The target is a VCBS repeat-containing protein from Bdelloidea.

Target sequence: MVAVHLNPGNNTFNAETLYSTGSDPRSIAVVDVNGDNKPDIVVANTGSNNVGIFLNTGTGTFSAQTTYPVGSDPYSVAVVDVNSDNKPDIIVANLSDNTVGVLLHC

Starting minibinder sequence: SKWERPQFTPSTLEPVLPFIAAELRRRRAAGRPDELRMRLAQASAGSLSPAERAKYRRVARRHGLDLRIEGNELVFRLL

Backbone model:
Amino acid sequence: MVAVHLNPGNNTFNAETLYSTGSDPRSIAVVDVNGDNKPDIVVANTGSNNVGIFLNTGTGTFSAQTTYPVGSDPYSVAVVDVNSDNKPDIIVANLSDNTVGVLLHC
Amino acid sequence: SKWERPQFTPSTLEPVLPFIAAELRRRRAAGRPDELRMRLAQASAGSLSPAERAKYRRVARRHGLDLRIEGNELVFRLL
Repeated sequence: MVAVHLNPGNNTFNAETLYSTGSDPRSIAVVDVNGDNKPDIVVANTGSNNVGIFLNTGTGTFSAQTTYPVGSDPYSVAVVDVNSDNKPDIIVANLSDNTVGVLLHC
Repeated sequence: SKWERPQFTPSTLEPVLPFIAAELRRRRAAGRPDELRMRLAQASAGSLSPAERAKYRRVARRHGLDLRIEGNELVFRLL
């Protein structure tokens, strides 16, 4: 589960929304991954051996996650543009097989 | 949108190297094995010329990393 807290900064009540992840999430990155200038969520689902991506809808909610397979027990993620195409890419460290994987955003 | 594994060159590898170095430092501090491997998208590491191999190693050294090429994997350690 990933919890999203909204703080509008105008003395209103904070809200929390829960989103289903894969198993044993260990790391998240919050960054625009699809170029719409809205921060998205990238999660390392350690128990499911995948990375989950939740796209920001722009209305205070996120989509259901889309998952992408990676190595064994991913536990650290970062987002960076590795090929200068102005599309952020995902870097993941996989604990059990001592590897680093990269997912290029096409 | 689609997400694919990269075919690296030294220049497309370089933006990944700060992440690798930071991760290796965390592993060392935790007493874990201090090597990380990156599998190349194609099994072409054995076809790299000596000059190409040297360029990969030079780029890694700029980021405090020792790089070996073993079969189709890049193997990183802290210098």

All structures and effects on binding described here are computational predictions rather than measurements.

Trial 1 introduces p.Trp3Ile and p.Arg26Ser into the starting binder, which is the initial baseline. Trp3, in the binder's first strand, lies against target Val33, Ile53, Tyr68, Asp89, Ile90, Leu103, Leu104 and His105, while Arg26, in its first helix, only grazes target Ser76. Predicted binding is far weaker, and the pair is discarded. No reliable complex emerges. Isoleucine may be too small to cover this largely hydrophobic patch, although the two mutations cannot be separated here.

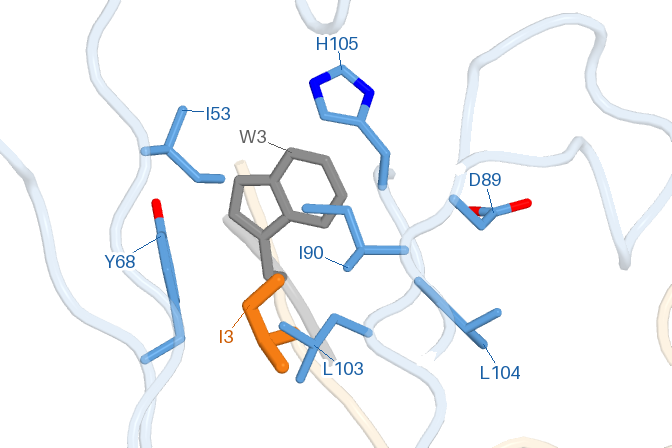
The p.Trp3Ile site with target Ile53, Tyr68, Ile90 and Leu103 to His105, showing the old side chain in gray, the new one in orange and target residues in blue. Each close-up shows one of several predicted models, with close polar atoms joined by dashes; a bond that most other predictions lack is treated as absent in the text.

Trial 2 makes p.Leu36Tyr in the binder's second strand, where leucine rests on target Asn98, Thr99 and Val100. The variant comes out behind in the prediction, so leucine stays. Tyrosine keeps these neighbours and also reaches target Ala93, so the contacts do not explain the loss. Its rigid ring and polar hydroxyl may simply fit less comfortably.

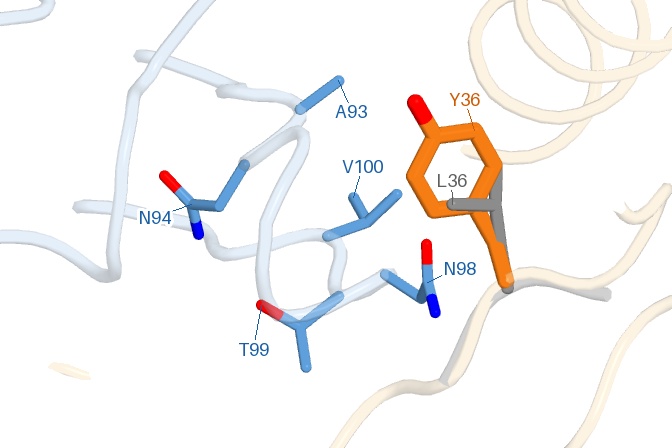
The p.Leu36Tyr site with target Ala93, Asn98, Thr99 and Val100.

Trial 3 combines p.Ile20Leu and p.Arg27His in the first helix. Ile20 touches target Val100, and Arg27 forms a hydrogen bond with target Asn98. Predicted binding is improved, and both mutations enter the baseline. Leu20 still meets Val100, whereas His27 takes target Tyr75 as its hydrogen-bond partner. A shorter, less flexible side chain may hold a polar contact at lower cost, but this trial alone cannot assign the gain.

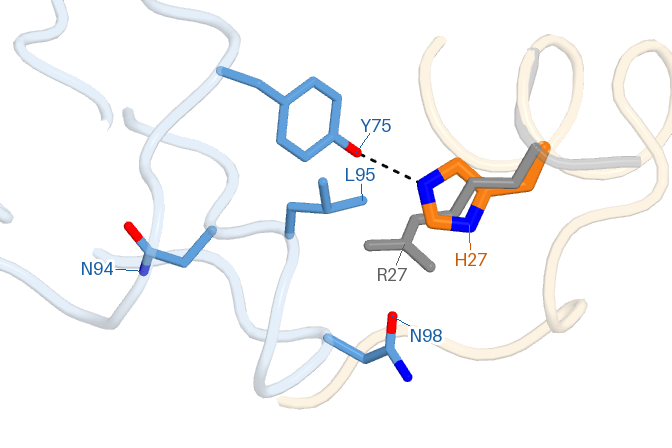
The p.Arg27His site with target Tyr75, Asn94, Leu95 and Asn98.

In trial 4, p.Phe8Leu accompanies p.Phe19Arg. Phe8 contacts target Val102 from a binder loop, and Phe19 extends from the first helix onto target Ser76, Ala78, Ile91, Val92, Ala93 and Val100. Together they are predicted to impair binding severely, and neither is kept. The binder has no dependable placement. Putting a charged arginine on a mostly nonpolar surface is the likelier cause, though the change at position 8 may contribute.

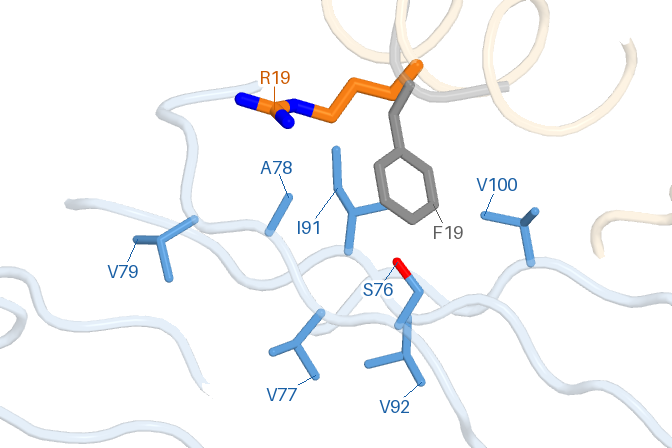
The p.Phe19Arg site with target Ser76, Ala78, Ile91, Val92 and Val100.

Trial 5 tests p.Trp3Ala alone, removing the ring that spans target Val33, Ile53, Tyr68, Ile90, Leu103 and neighbouring residues. Predicted binding is greatly reduced, and tryptophan is retained. Again the complex cannot be modelled with confidence. This time the loss belongs to position 3 alone, suggesting that its broad ring anchors the first strand in a way a methyl group cannot.

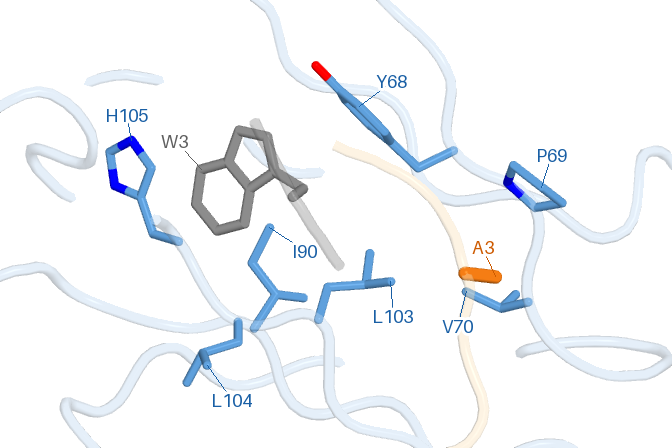
The p.Trp3Ala variant superposed on the baseline's pose, with target Tyr68, Ile90, Leu103, Leu104 and His105.

Trial 6 applies p.Leu20Ile, restoring the original residue where leucine touches target Val100. Predicted binding is essentially unchanged, and the baseline keeps leucine. Isoleucine makes the same contact, so either isomer appears adequate. Because this variant differs from the starting binder only by His27, it points to p.Arg27His as the source of the gain in trial 3.

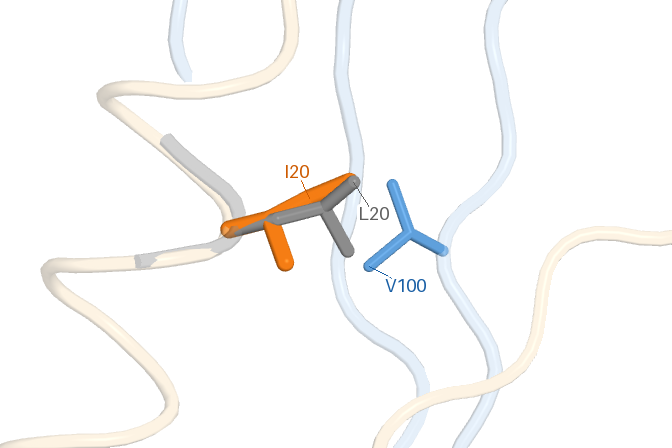
The p.Leu20Ile site with target Val100.

Trial 7 places p.Lys2Pro just before the first strand, where Lys2 shares a backbone hydrogen bond with target Cys106. The variant comes out level in the prediction and is not adopted. Proline preserves the bond and adds contact with target Tyr68. Since proline has no amide hydrogen, the bond presumably uses the binder's carbonyl oxygen, which is available with either residue.

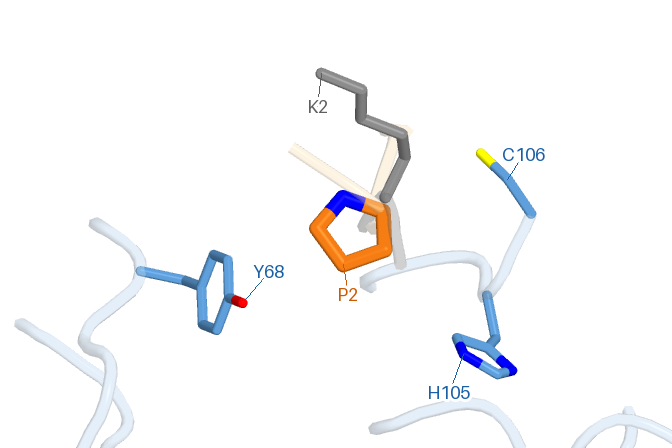
The p.Lys2Pro site with target Tyr68, His105 and Cys106.

Trial 8 introduces p.Pro6Ala in the loop following the first strand, where proline sits against target Val102 and Leu104. Predicted binding is stronger, and Ala6 joins the baseline. Alanine still touches Leu104 and now forms a backbone hydrogen bond with Val102. Nearby, binder Trp3 and Arg5 gain hydrogen bonds to the backbone of target Pro88 and Val70, respectively, while some packing elsewhere lapses, including that of binder Val16 on Val102. Replacing proline frees an amide hydrogen, which probably lets the binder extend its pairing along the target strand.

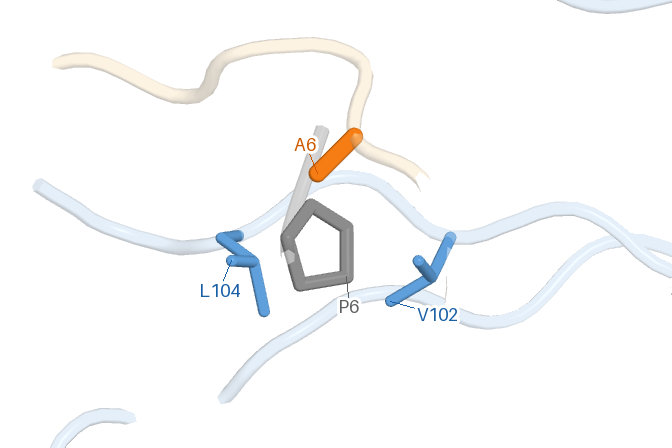
The p.Pro6Ala site with target Val102 and Leu104.

Trial 9 pairs p.Trp3Glu with p.Phe19Val. Trp3 covers the patch around target Ile53, Tyr68 and Leu103, and Phe19 the one around target Ala78, Ile91 and Val100. The variant falls far behind in the prediction and is dropped. No credible binding arrangement remains. Glutamate brings charge to one hydrophobic patch, and valine offers less bulk to the other. Losing Trp3 could suffice, as trial 5 shows, so the cost of valine is unknown.

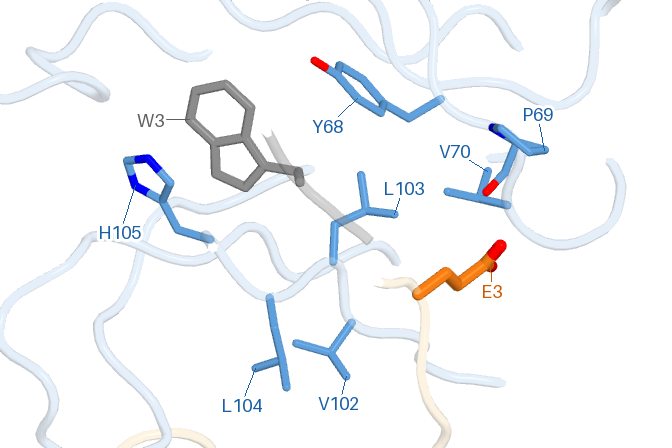
The p.Trp3Glu variant superposed on the baseline's pose, with target Tyr68, Val70 and Val102 to His105.

Trial 10 makes p.Arg37Pro in the second strand. Arg37 forms backbone hydrogen bonds with target Asn98 and Val100 and leans on target Thr99. The mutation is predicted to impair binding and is rejected. Pro37 merely brushes Asn98, the backbone bonds disappear, and binder Phe8 and Leu36 lose contact with Val100. Binder Glu23 gains a hydrogen bond to target Tyr75, apparently without compensating. Proline's missing amide hydrogen and constrained backbone probably disrupt the strand pairing, reversing the logic of trial 8.

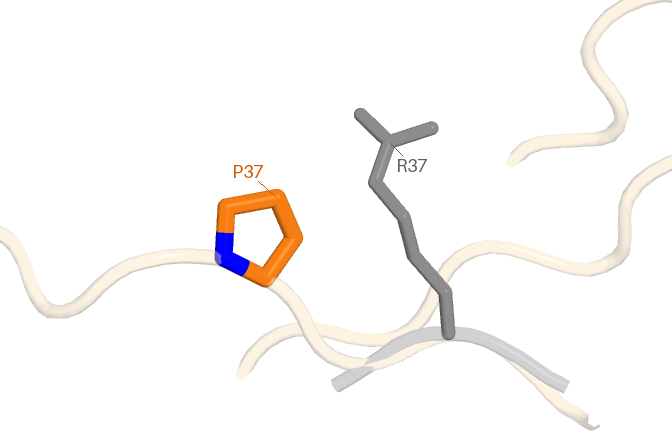
The p.Arg37Pro site with the baseline binder superposed on the variant's pose, where no target residue is near enough to be drawn.

Trial 11 revisits p.Lys2Pro, now with Ala6 present and Lys2 still bonded through its backbone to target Cys106. Predicted binding is unchanged, so lysine remains. As before, proline keeps the bond and touches target Tyr68, which suggests that side-chain identity matters little here.

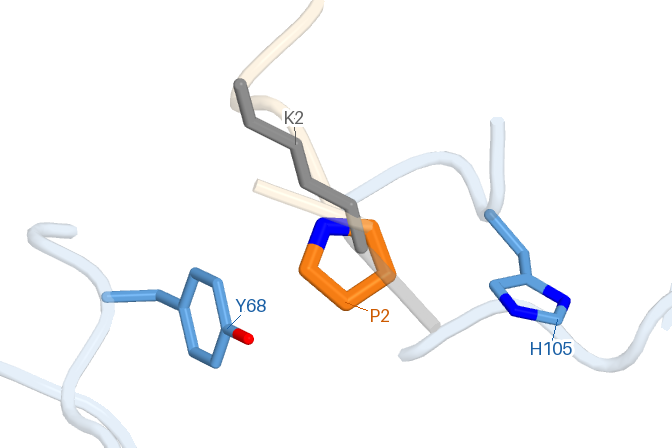
The p.Lys2Pro site with target Tyr68 and His105.

Trial 12 tests p.Thr12Ile in the loop before the first helix, where threonine meets target Val82 and Asn83. The variant is neither ahead nor behind in the prediction, and the baseline stands. Isoleucine keeps Val82 but loses Asn83, with minor rearrangements elsewhere. Extra hydrophobicity seems to offer no net benefit beside this target loop.

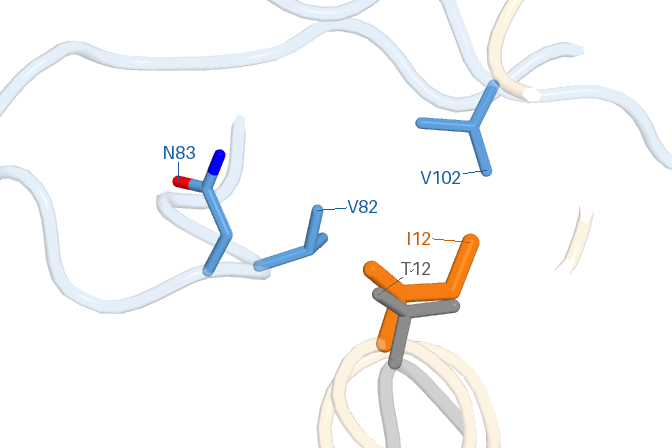
The p.Thr12Ile site with target Val82, Asn83 and Val102.

Trial 13 introduces p.Ala6Lys, replacing the alanine that bonds to the backbone of target Val102 and touches target Leu104. Predicted binding is much weaker, and alanine is kept. Lysine still reaches Leu104, but the backbone bond is gone, and binder Phe8 loses target Val100 and Gly101. An amide hydrogen is evidently not enough: a long, charged side chain probably fits poorly among these nonpolar residues and displaces the loop.

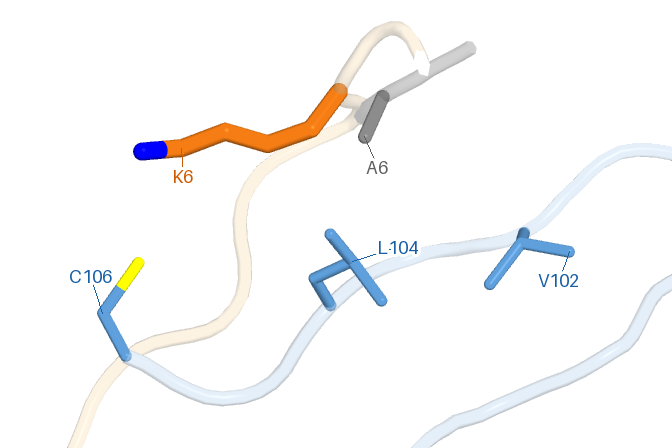
The p.Ala6Lys site with target Val102, Leu104 and Cys106.

Trial 14 combines p.Glu4Arg and p.Ala43Arg. Glu4, in the first strand, pairs through its backbone with target Leu104 and touches target Cys106, while Ala43, in the second helix, has no persistent target contact. Predicted binding stays about the same, and neither mutation is carried forward. Arg4 reproduces the glutamate's contacts, and Arg43 makes no lasting ones. Tolerance of a charge reversal suggests that position 4 works mainly through its backbone.

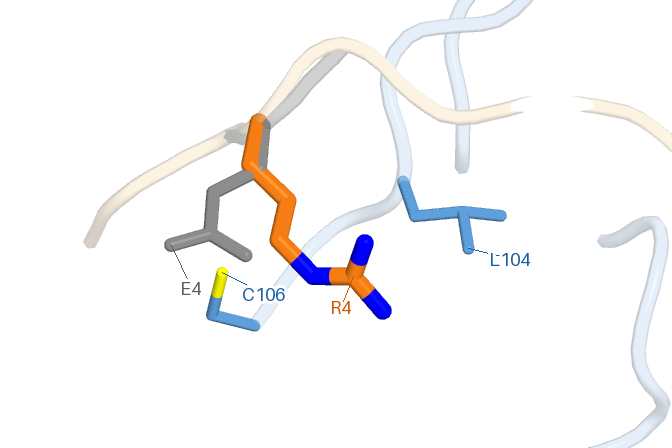
The p.Glu4Arg site with target Leu104 and Cys106.

Trial 15 joins p.Phe8Met to p.Leu20Ile. Phe8 lies along target Val100, Gly101 and Val102, and Leu20 touches Val100. The pair is predicted to leave binding much as it is, and the baseline is retained. Met8 contacts only Val102, while Ile20 keeps Val100. Binder Arg5 loses target Val70 and Leu103, but binder Ala6 and Met38 gain packing on Val102 and Val100, respectively. These shifts may offset one another, and position 8 does not appear to require a ring.

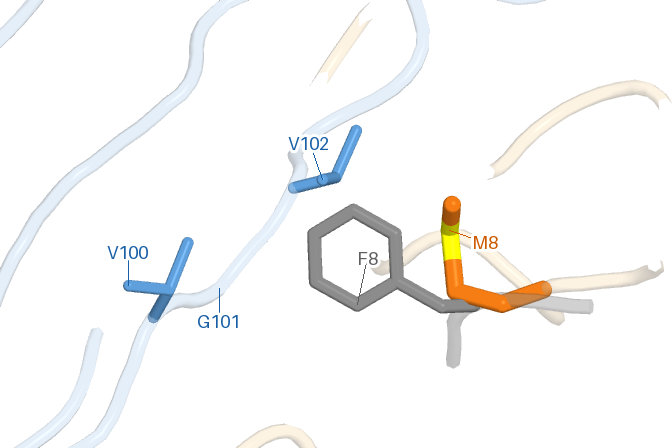
The p.Phe8Met site with target Val100, Gly101 and Val102.

Trial 16 makes p.Glu35Val and p.Val59Leu. Glu35, in the loop before the second strand, only skims target Asn98, and Val59, in the third helix, has no regular contact with the target. Predicted binding is effectively unchanged, so both are set aside. Val35 is just as marginal, and Leu59 does not engage the target either, which probably explains the indifference.

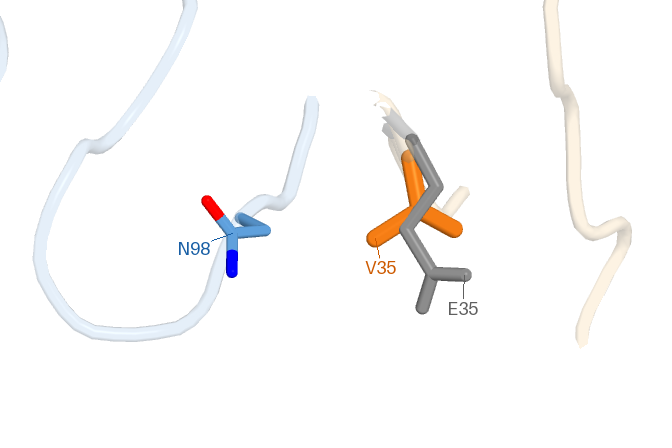
The p.Glu35Val site with target Asn98.

Trial 17 brings p.Glu4Arg and p.Glu35Val together, altering the binder residue paired with target Leu104 and the one at the fringe of target Asn98. The variant ties with the baseline in the prediction and is not adopted. Arg4 keeps the backbone bond, Val35 settles more closely on Asn98, and binder Arg32 touches target Leu95. The added contacts seem too peripheral to matter, and neither glutamate's charge appears necessary.

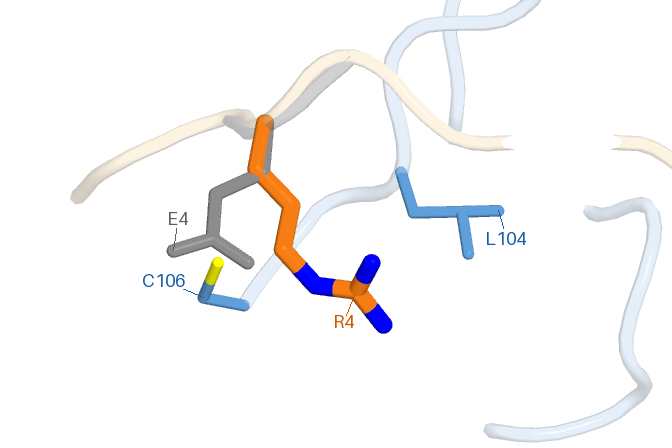
The p.Glu4Arg site with target Leu104 and Cys106.

Trial 18 tests p.Trp3Tyr. Tryptophan covers target Val33, Ile53, Tyr68, Ile90 and Leu103 to His105, and donates a hydrogen bond to the backbone of target Pro88. Predicted binding is comparable, and the baseline keeps tryptophan. Tyrosine loses Val33, gains target Asp89 and preserves the rest, including the bond to Pro88. Unlike isoleucine, alanine or glutamate, it offers a broad aromatic face, which is probably what this patch requires.

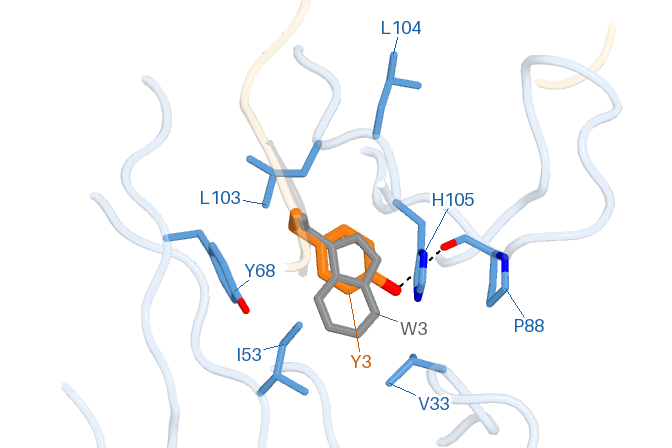
The p.Trp3Tyr site with target Val33, Ile53, Tyr68, Pro88 and Leu103 to His105.

The best design overall is the baseline established in trial 8, carrying p.Pro6Ala, p.Ile20Leu and p.Arg27His. Its interface is modelled with confidence, and its predicted binding is far stronger than that of the starting binder.

Final minibinder sequence: SKWERAQFTPSTLEPVLPFLAAELRRHRAAGRPDELRMRLAQASAGSLSPAERAKYRRVARRHGLDLRIEGNELVFRLL

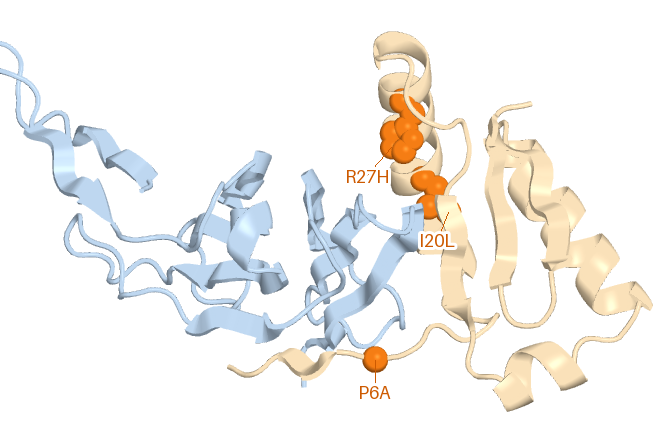
The final complex, with the target in pale blue, the binder in pale orange and side chains that differ from the start as orange spheres.

For this target, the predictions favor a binder that combines aromatic anchors with backbone pairing. Binder position 3 needs a large aromatic residue, tryptophan or tyrosine, against target Ile53, Tyr68, Ile90 and Leu103. Binder Phe19 appears to be a second anchor on target Ala78, Ile91 and Val100, although it is never mutated alone. Binder positions 2, 4 and 6 bond to the backbone of target Cys106, Leu104 and Val102, and position 37 to that of target Asn98 and Val100. Within this pairing, position 6 does best with a small residue that has a free amide hydrogen, whereas positions 2 and 4 accept quite different side chains.

Around this core of the interface, the predictions prefer histidine to arginine at binder position 27, where it bonds to target Tyr75, and leucine to tyrosine at position 36. Position 20 takes leucine or isoleucine, position 8 phenylalanine or methionine, and the changes tried at 12, 35, 43 and 59 bring no predicted benefit. The changes to avoid are small or charged replacements for the aromatic anchors, a long charged side chain at position 6, and proline at 6 or 37, where the backbone needs to be free to pair with the target.